Q: The target is an ArsR family transcriptional regulator from Janibacter, possibly just one domain of it.

Target sequence: MLNNAARLDVLNRLGRAMADPTRARILVTLLREASYPAELARDLDLSRTNVSNHLACLRGCGIVVTAPEGRRTRYEIADAHLTRALESLMDVVLAVDDGVPCMDADCDVPLCCGATPPLTLDEKNEVAR

Starting minibinder: SKEADFMMILDFFYEDLEEGISEKEFIKKIKKALKELGITKEYKESIKFHKKEYKEVKAELAQ

Modelled complex:
Amino acid sequence: MLNNAARLDVLNRLGRAMADPTRARILVTLLREASYPAELARDLDLSRTNVSNHLACLRGCGIVVTAPEGRRTRYEIADAHLTRALESLMDVVLAVDDGVPCMDADCDVPLCCGATPPLTLDEKNEVAR
Amino acid sequence: SKEADFMMILDFFYEDLEEGISEKEFIKKIKKALKELGITKEYKESIKFHKKEYKEVKAELAQ
């Protein structure tokens, strides 16, 4: 059983993995069933280099594991707890308007909020409202 | 690992095989991948194995 510091490291690692849109698409695909590098590239319309980099990252972080299957290597989510957690996360409803980017200038969550509005908006601002 | 990275890339090469690349091209891809990953152990045996696998997969695809 991991100690508390190690559990927080796992949580942070999972957060970083999910923060990348492409890795998130790969992880969600693997929720439905184990898959293969060529299939992921084809089905998600991703380059082979892109899939390779993300799978290597997910494997190196322990989020996915591999199993030999004939001439192919099957990729799957490493831990059933993670599978269940990702399924639950897919059902989350955030307490904000759908489709609106996070524009909180004070948010310090990496990659959470979108780009800061252009400074040119300030000349409209007096208007500001 | 290097071996896991190679097995990952190999999946793409077998897709290329199914799409019709020649044995020469298939083996060239395998040799390049092994060299780029620094996999030197049993290099010649690996090449021999994949030449055999190419022929077996092509035979299976033929019917």
């Amino acid at each position: 059983m991991l100690n508390n510091a190690a559990r927080l490291d796992v949580l942070n690692r999972l957060g970083r993995a999910m923060a990348d849109p492409t890795r998130a698409r790969i992880l969600v695909t693997l929720l439905r069933e184990a898959s293969y590098p060529a299939e992921l590239a084809r089905d998600l319309d991703l380059s082979r280099t892109n899939v390779s980099n993300h799978l290597a990252c997910l494997r190196g972080c322990g989020i996915v594991v591999t199993a030999p299957e004939g001439r192919r290597t099957r990729y799957e989510i490493a831990d059933a707890h993670l599978t269940r957690a990702l399924e639950s996360l897919m059902d989350v409803v955030l307490a904000v308007d759908d489709g609106v980017p996070c524009m909180d200038a004070d948010c310090d969550v990496p990659l959470c909020c979108g780009a800061t509005p252009p400074l040119t908006l300030d000349e409209k601002n007096e208007v500001a409202r | 690992s290097k071996e896991a990275d190679f097995m990952m890339i190999l999946d793409f090469f077998y897709e290329d095989l199914e799409e019709g690349i020649s044995e020469k091209e298939f083996i060239k891809k395998i040799k390049k991948a092994l060299k780029e990953l620094g996999i030197t152990k049993e290099y010649k045996e690996s090449i021999k194995f994949h030449k055999k696998e190419y022929k077996e997969v092509k035979a299976e695809l033929a019917q």

How does this 63-residue binder sit?

A: Its first helix does most of the work. Binder M8 lies against target P37, S52, L55 and Y75, and F12 against target P37, A38, R48 and V51. Acidic binder residues pair with target arginines: D5 with R59, D11 with R72, E15 with R42 and R48, and D16 with R48. From the third helix, E53, E56, V57 and E60 gather around target R71.

All structures and binding effects here are computed, and only experiments could confirm them. Each mutant is compared with the template, the best design so far.

Q: What happens with A4Q, D5S, E15D and D16T in the binder?

A: Predicted affinity falls sharply. The mutant has no reliable placement, so its contacts are unknown. D5S and D16T remove charges that paired with target R59 and R48, while E15D shortens the reach toward target R42 and R48. Weaker charge pairing is a plausible cause.

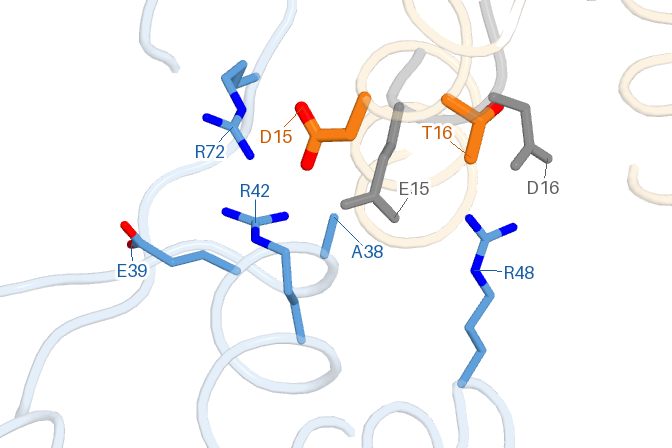
E15D and D16T overlaid on the template's pose near target A38, R42 and R48, with old side chains gray, new ones orange and target residues blue. Throughout, dashed lines are the polar contacts of just the one model drawn; the text follows the consensus of the predictions, so the two can differ.

Q: And A4E with E18K?

A: The modelled interface improves, and this mutant becomes the template. A4 only rested against target R59, whereas E4 also forms a salt bridge with it. That probably outweighs the drawbacks: K18 brings a positive charge near target R72, where E18 had no steady contact, and binder E15 loses its bridge to target R48.

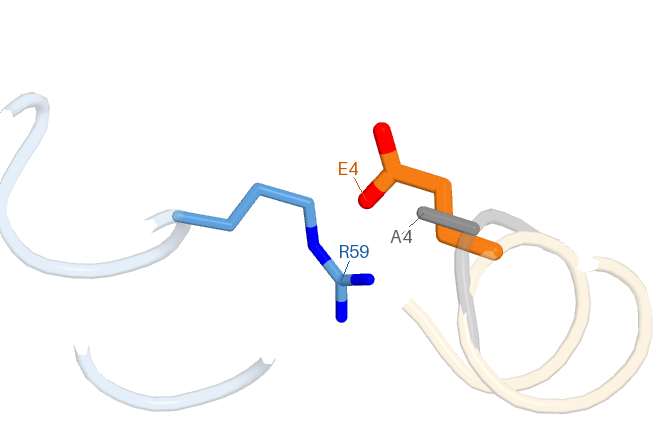
A4E beside target R59.

Q: How do E4R, F12E, E53R and V57D fare?

A: The modelled interaction gets much weaker, with no dependable pose. R4 and R53 put positive charges where glutamates paired with target R59 and R71. E12 brings charge to a largely nonpolar patch, and D57 replaces the valine against target R71. Any of these could contribute, and the template stays.

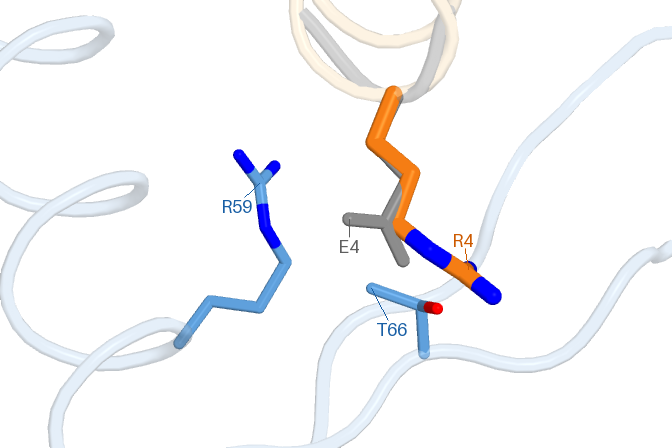
E4R overlaid on the template's pose, with target R59 and T66.

Q: What about F12L and D16L?

A: Predicted affinity is far lower. L12 keeps contact with target P37 and R48 and gains a backbone hydrogen bond to R48, but gives up A38 and V51. L16 only grazes target R48, where aspartate made a salt bridge. The binder shifts, bringing M7 and L10 against target R71 and drawing E15 away from target A38 and R42. The lost charge pairs may explain the drop.

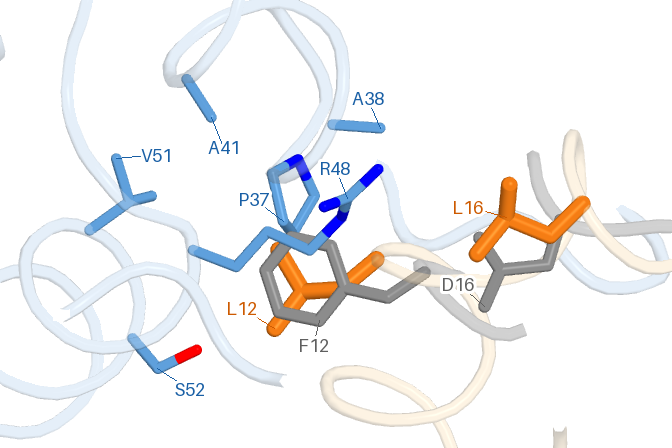
F12L and D16L near target P37, A38, R48 and V51.

Q: Suppose the edits are D16Y and V57F?

A: The modelled interface deteriorates badly, and the binder cannot be placed with confidence. Tyrosine cannot reproduce D16's salt bridge to target R48, and phenylalanine may be too bulky for V57's spot against target R71.

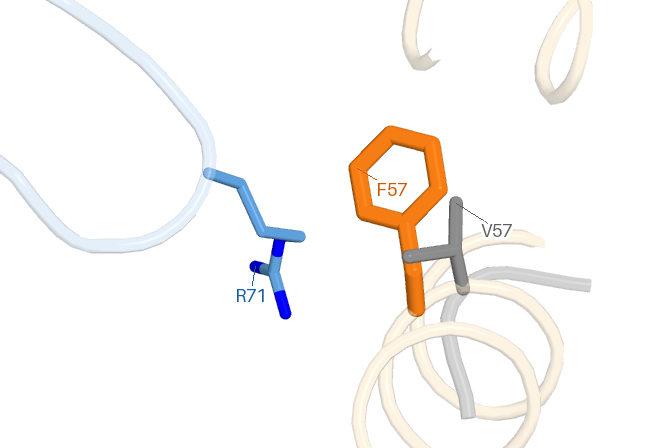
V57F next to target R71.

Q: What comes of I9G, F12Y, D16G and E53N?

A: There is a steep fall in predicted affinity, and the pose is uncertain. The charges that paired with target R48 and R71 are gone, and Y12 adds a hydroxyl at the nonpolar patch. I9 hardly touched target S52, but glycines at 9 and 16 could loosen the binder's main helix.

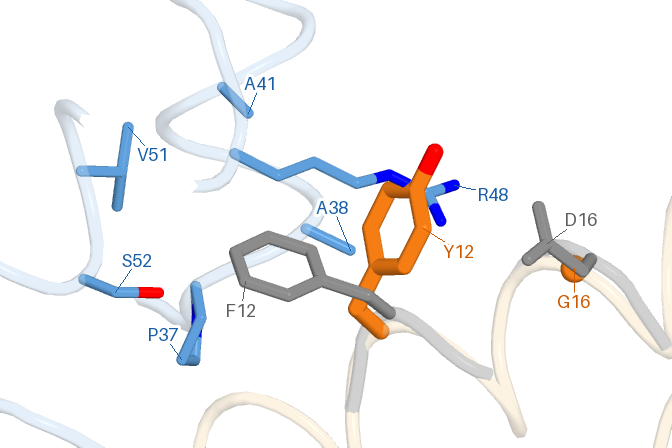
F12Y and D16G overlaid on the template's pose, near target P37, A38, R48 and V51.

Q: And M7E with F12T?

A: This pair makes the modelled interaction far weaker, leaving no trustworthy pose. M7 only brushed target R71 and T73, while F12 covered the patch around target P37. Small, polar threonine is the likelier culprit, though the edits are not separated.

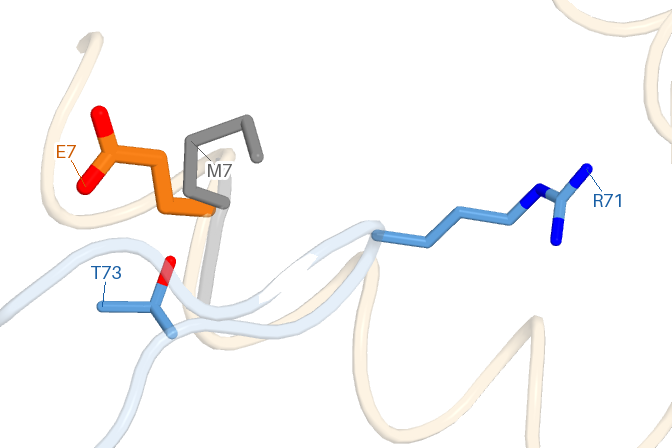
M7E overlaid on the template's pose, with target R71 and T73.

Q: What do E4Y and I9V do?

A: Predicted affinity ends up much lower. Y4 still lies against target R59 and hydrogen-bonds to it, but E4's salt bridge is gone, and binder D5 loses its bridge too. V9 gives up a faint contact with target S52. The suggestion is that R59 prefers a charged partner to a merely polar one.

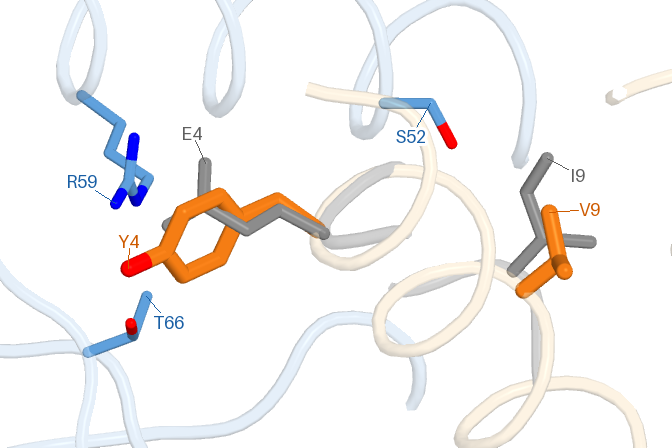
E4Y and I9V with target S52, R59 and T66.

Q: How about D11E and F12H?

A: The modelled interface deteriorates severely, with no credible placement. D11 touched target P37, paired with R72 and hydrogen-bonded to the backbone of A38. Glutamate keeps the charge, but its extra length may spoil that geometry. Histidine, meanwhile, is more polar than the ring it replaces.

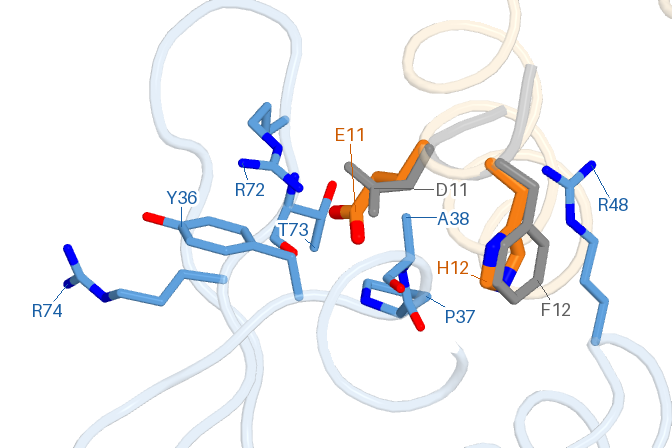
D11E and F12H overlaid on the template's pose, near target P37, A38, R48 and R72.

Q: What about F12L with A33F?

A: Predicted affinity rises, making this the new template. A33, in the binder's second helix, had no steady contact, but F33 lies across target R48, T49 and S52. L12 again trades target A38 and V51 for a backbone hydrogen bond to R48. Binder E4 gains a hydrogen bond to target T66, and M7 and L10 meet target R71, while E15 lets go of target A38 and R42.

F12L also appeared with D16L, so leucine can evidently be accommodated, and its companions matter. Keeping D16, adding F33 or both could explain the different outcomes.

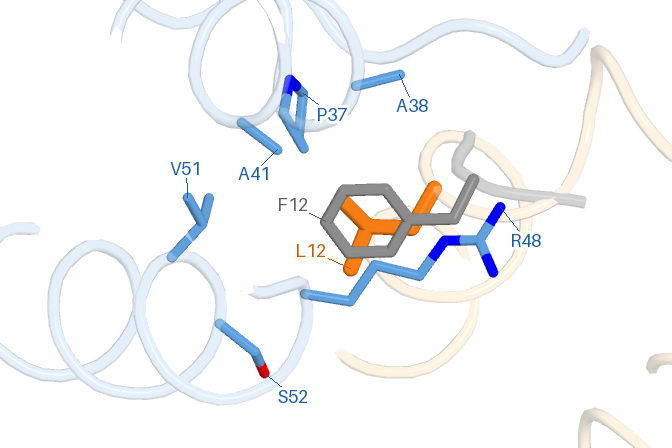
F12L near target P37, A38, R48 and V51.

Q: What follows from L37A and E56A?

A: The modelled interaction gets weaker, so neither edit is kept. Binder L37 rested on target T49, and alanine scarcely reaches T49 or N53. A56 likewise only skims target R71, losing the salt bridge. Binder E4 also loses its nonpolar contact with target R59 and its hydrogen bond to T66, while M8 trades target L55 for Y75. Trimming these side chains seems to loosen the fit.

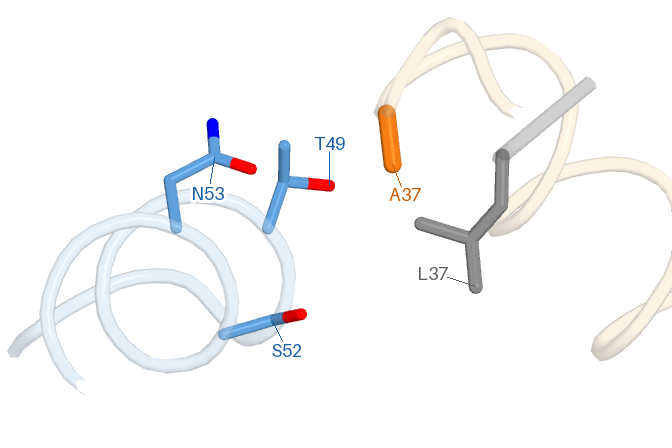
L37A with target T49, S52 and N53.

Q: And E15P, K44D, H50L and K55N?

A: Predicted affinity is higher, and all four pass into the template. E15 no longer had a steady contact, whereas P15 sits against target A38, a small nonpolar partner suited to proline's ring. Binder L37 also reaches target S52, though M7 leaves target R71. Positions 44, 50 and 55 make no steady target contact before or after. They might act through the binder's fold or overall charge, so proline cannot take sole credit.

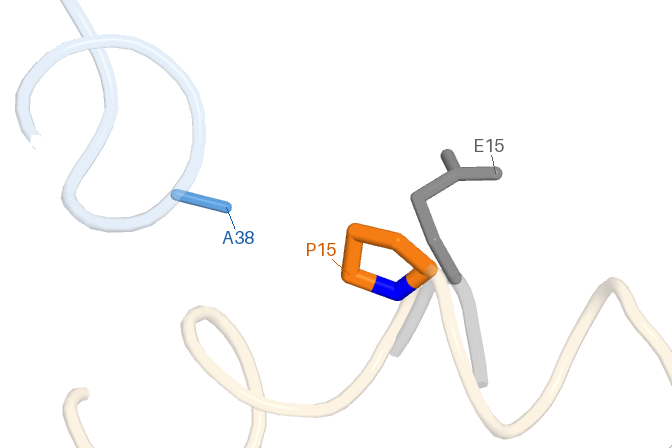
E15P beside target A38.

Q: How do D16E and E56W turn out?

A: The modelled interface deteriorates, and the template stands. E16 preserves the salt bridge to target R48, but W56 only leans on target R71, where glutamate paired with its charge. Binder F33 loses target S52, although L12 gains target V51 and K29 moves away from the like charge of target R48. With E56A, this hints that position 56 suits an acid, though neither edit came alone.

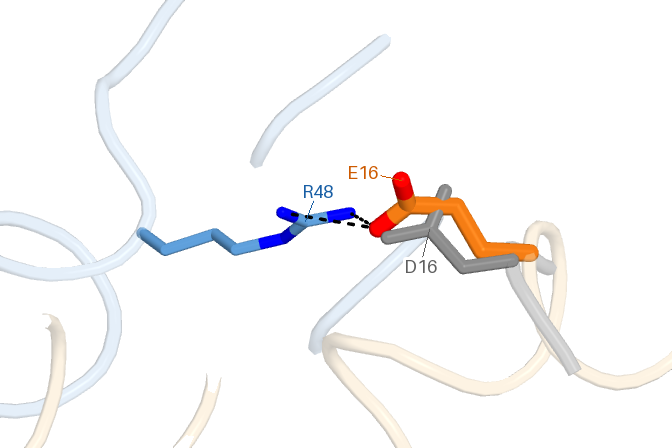
D16E beside target R48.

Q: What is the effect of L12V and F13Y?

A: Predicted affinity falls a long way, and no pose is convincing. L12 contacted target P37 and R48, and F13 also lay against R48. Valine is shorter and less suited to a helix, while tyrosine adds a hydroxyl that may not fit. These modest changes could disturb a snug region.

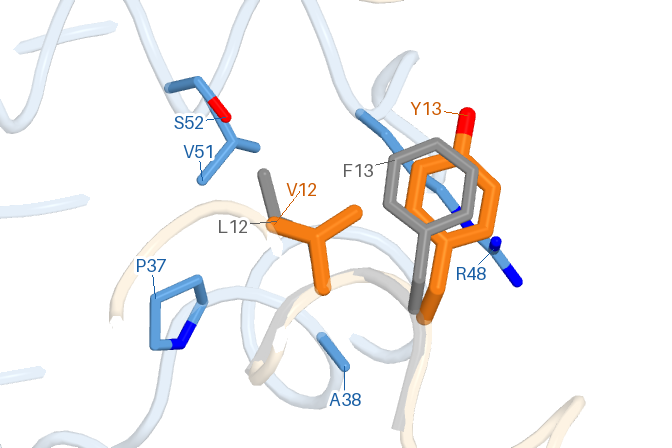
L12V and F13Y near target P37, A38, R48 and V51.

Q: What about D11S, F33W, L37Y and E60A?

A: The modelled interaction becomes much weaker, and the binder sits differently. D11 hydrogen-bonded to the backbone of target A38 and T73 and touched P37 and R72; S11 keeps P37 but bonds to S52. W33 and Y37 leave the surface around target T49, the former just grazing target T73 and the latter meeting target P68. A60 loses the bridge to target R71. Larger rings and missing acids may together dislodge the original arrangement.

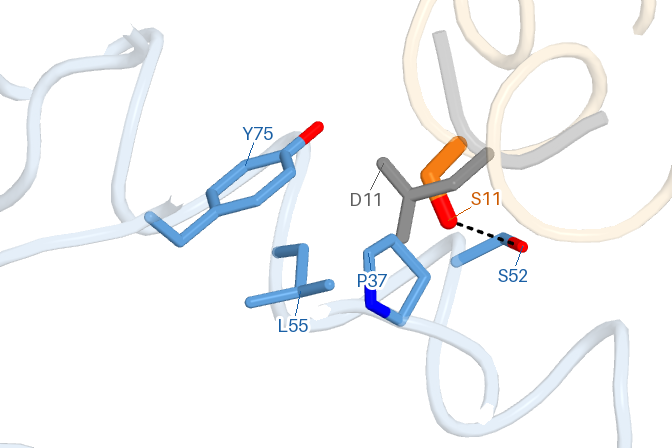
D11S with the old binder overlaid on the new pose, near target P37, S52, L55 and Y75.

Q: And F13L with F33T?

A: A large drop in predicted affinity follows, without a reliable pose. Both phenylalanines lay against target R48, and F33 also covered target T49 and S52. Aromatic rings can stack against arginine, and these smaller replacements probably cannot supply the same surface.

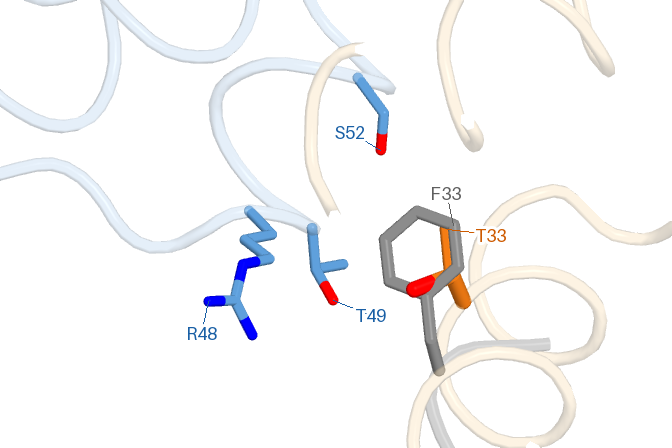
F33T with target R48, T49 and S52.

Q: What do E3F and D5E give?

A: Predicted affinity is much lower, and the template is unchanged. Position 3 has no steady target contact with either residue. E5 keeps the charge of D5 but loses its salt bridge to target R59, suggesting that placement matters as well as charge. Binder E4 also loses target T66, and L37 loses target S52. These losses may not fully explain so large a drop.

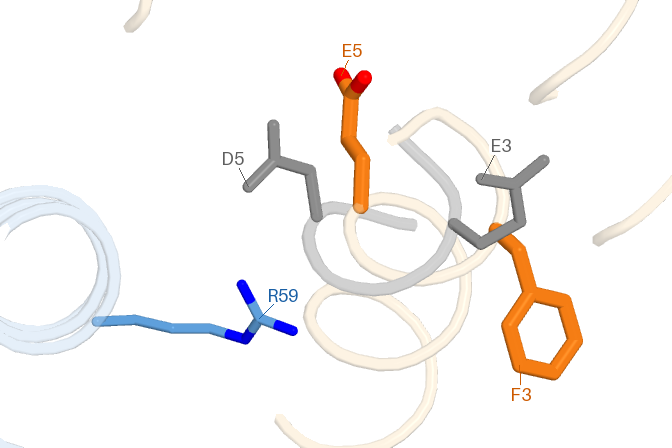
D5E and E3F with target R59.

Q: Which design is best overall?

A: The one carrying A4E, F12L, E15P, E18K, A33F, K44D, H50L and K55N. Its predicted affinity is far higher than the starting design's, and its interface is modelled with confidence.

Final sequence: SKEEDFMMILDLFYPDLKEGISEKEFIKKIKKFLKELGITKEYDESIKFLKKEYNEVKAELAQ

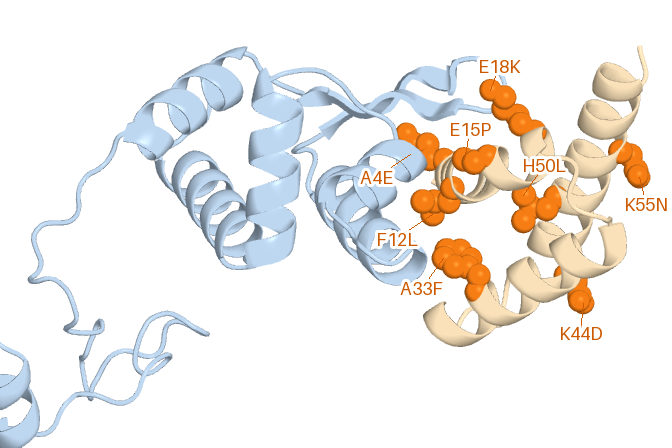
The final complex, with the target pale blue, the binder pale orange and side chains that differ from the start as orange spheres.

Q: What does this target want from a binder?

A: The predictions favor a nonpolar center ringed by acids that meet the target's arginines, although grouped edits leave individual contributions uncertain. On the binder, that means E4 and D5 for target R59, D16 for target R48, and E53, E56 and E60 for target R71. The short D11 suits hydrogen bonding to the target backbone at A38 and T73.

In the center, they favor binder M8 and leucine or phenylalanine at 12 against target P37, with P15 beside target A38. Binder F13 and F33 supply rings against target R48, and F33 and L37 cover target T49 and S52. Binder L10, Y14 and V57 add nonpolar contact with target R71.

The predictions argue against neutralizing or reversing the interface acids, putting polar or short branched residues at 12, and shrinking or enlarging 33 and 37. Even exchanging aspartate and glutamate at the interface deserves caution, since every mutant that does so has lower predicted affinity.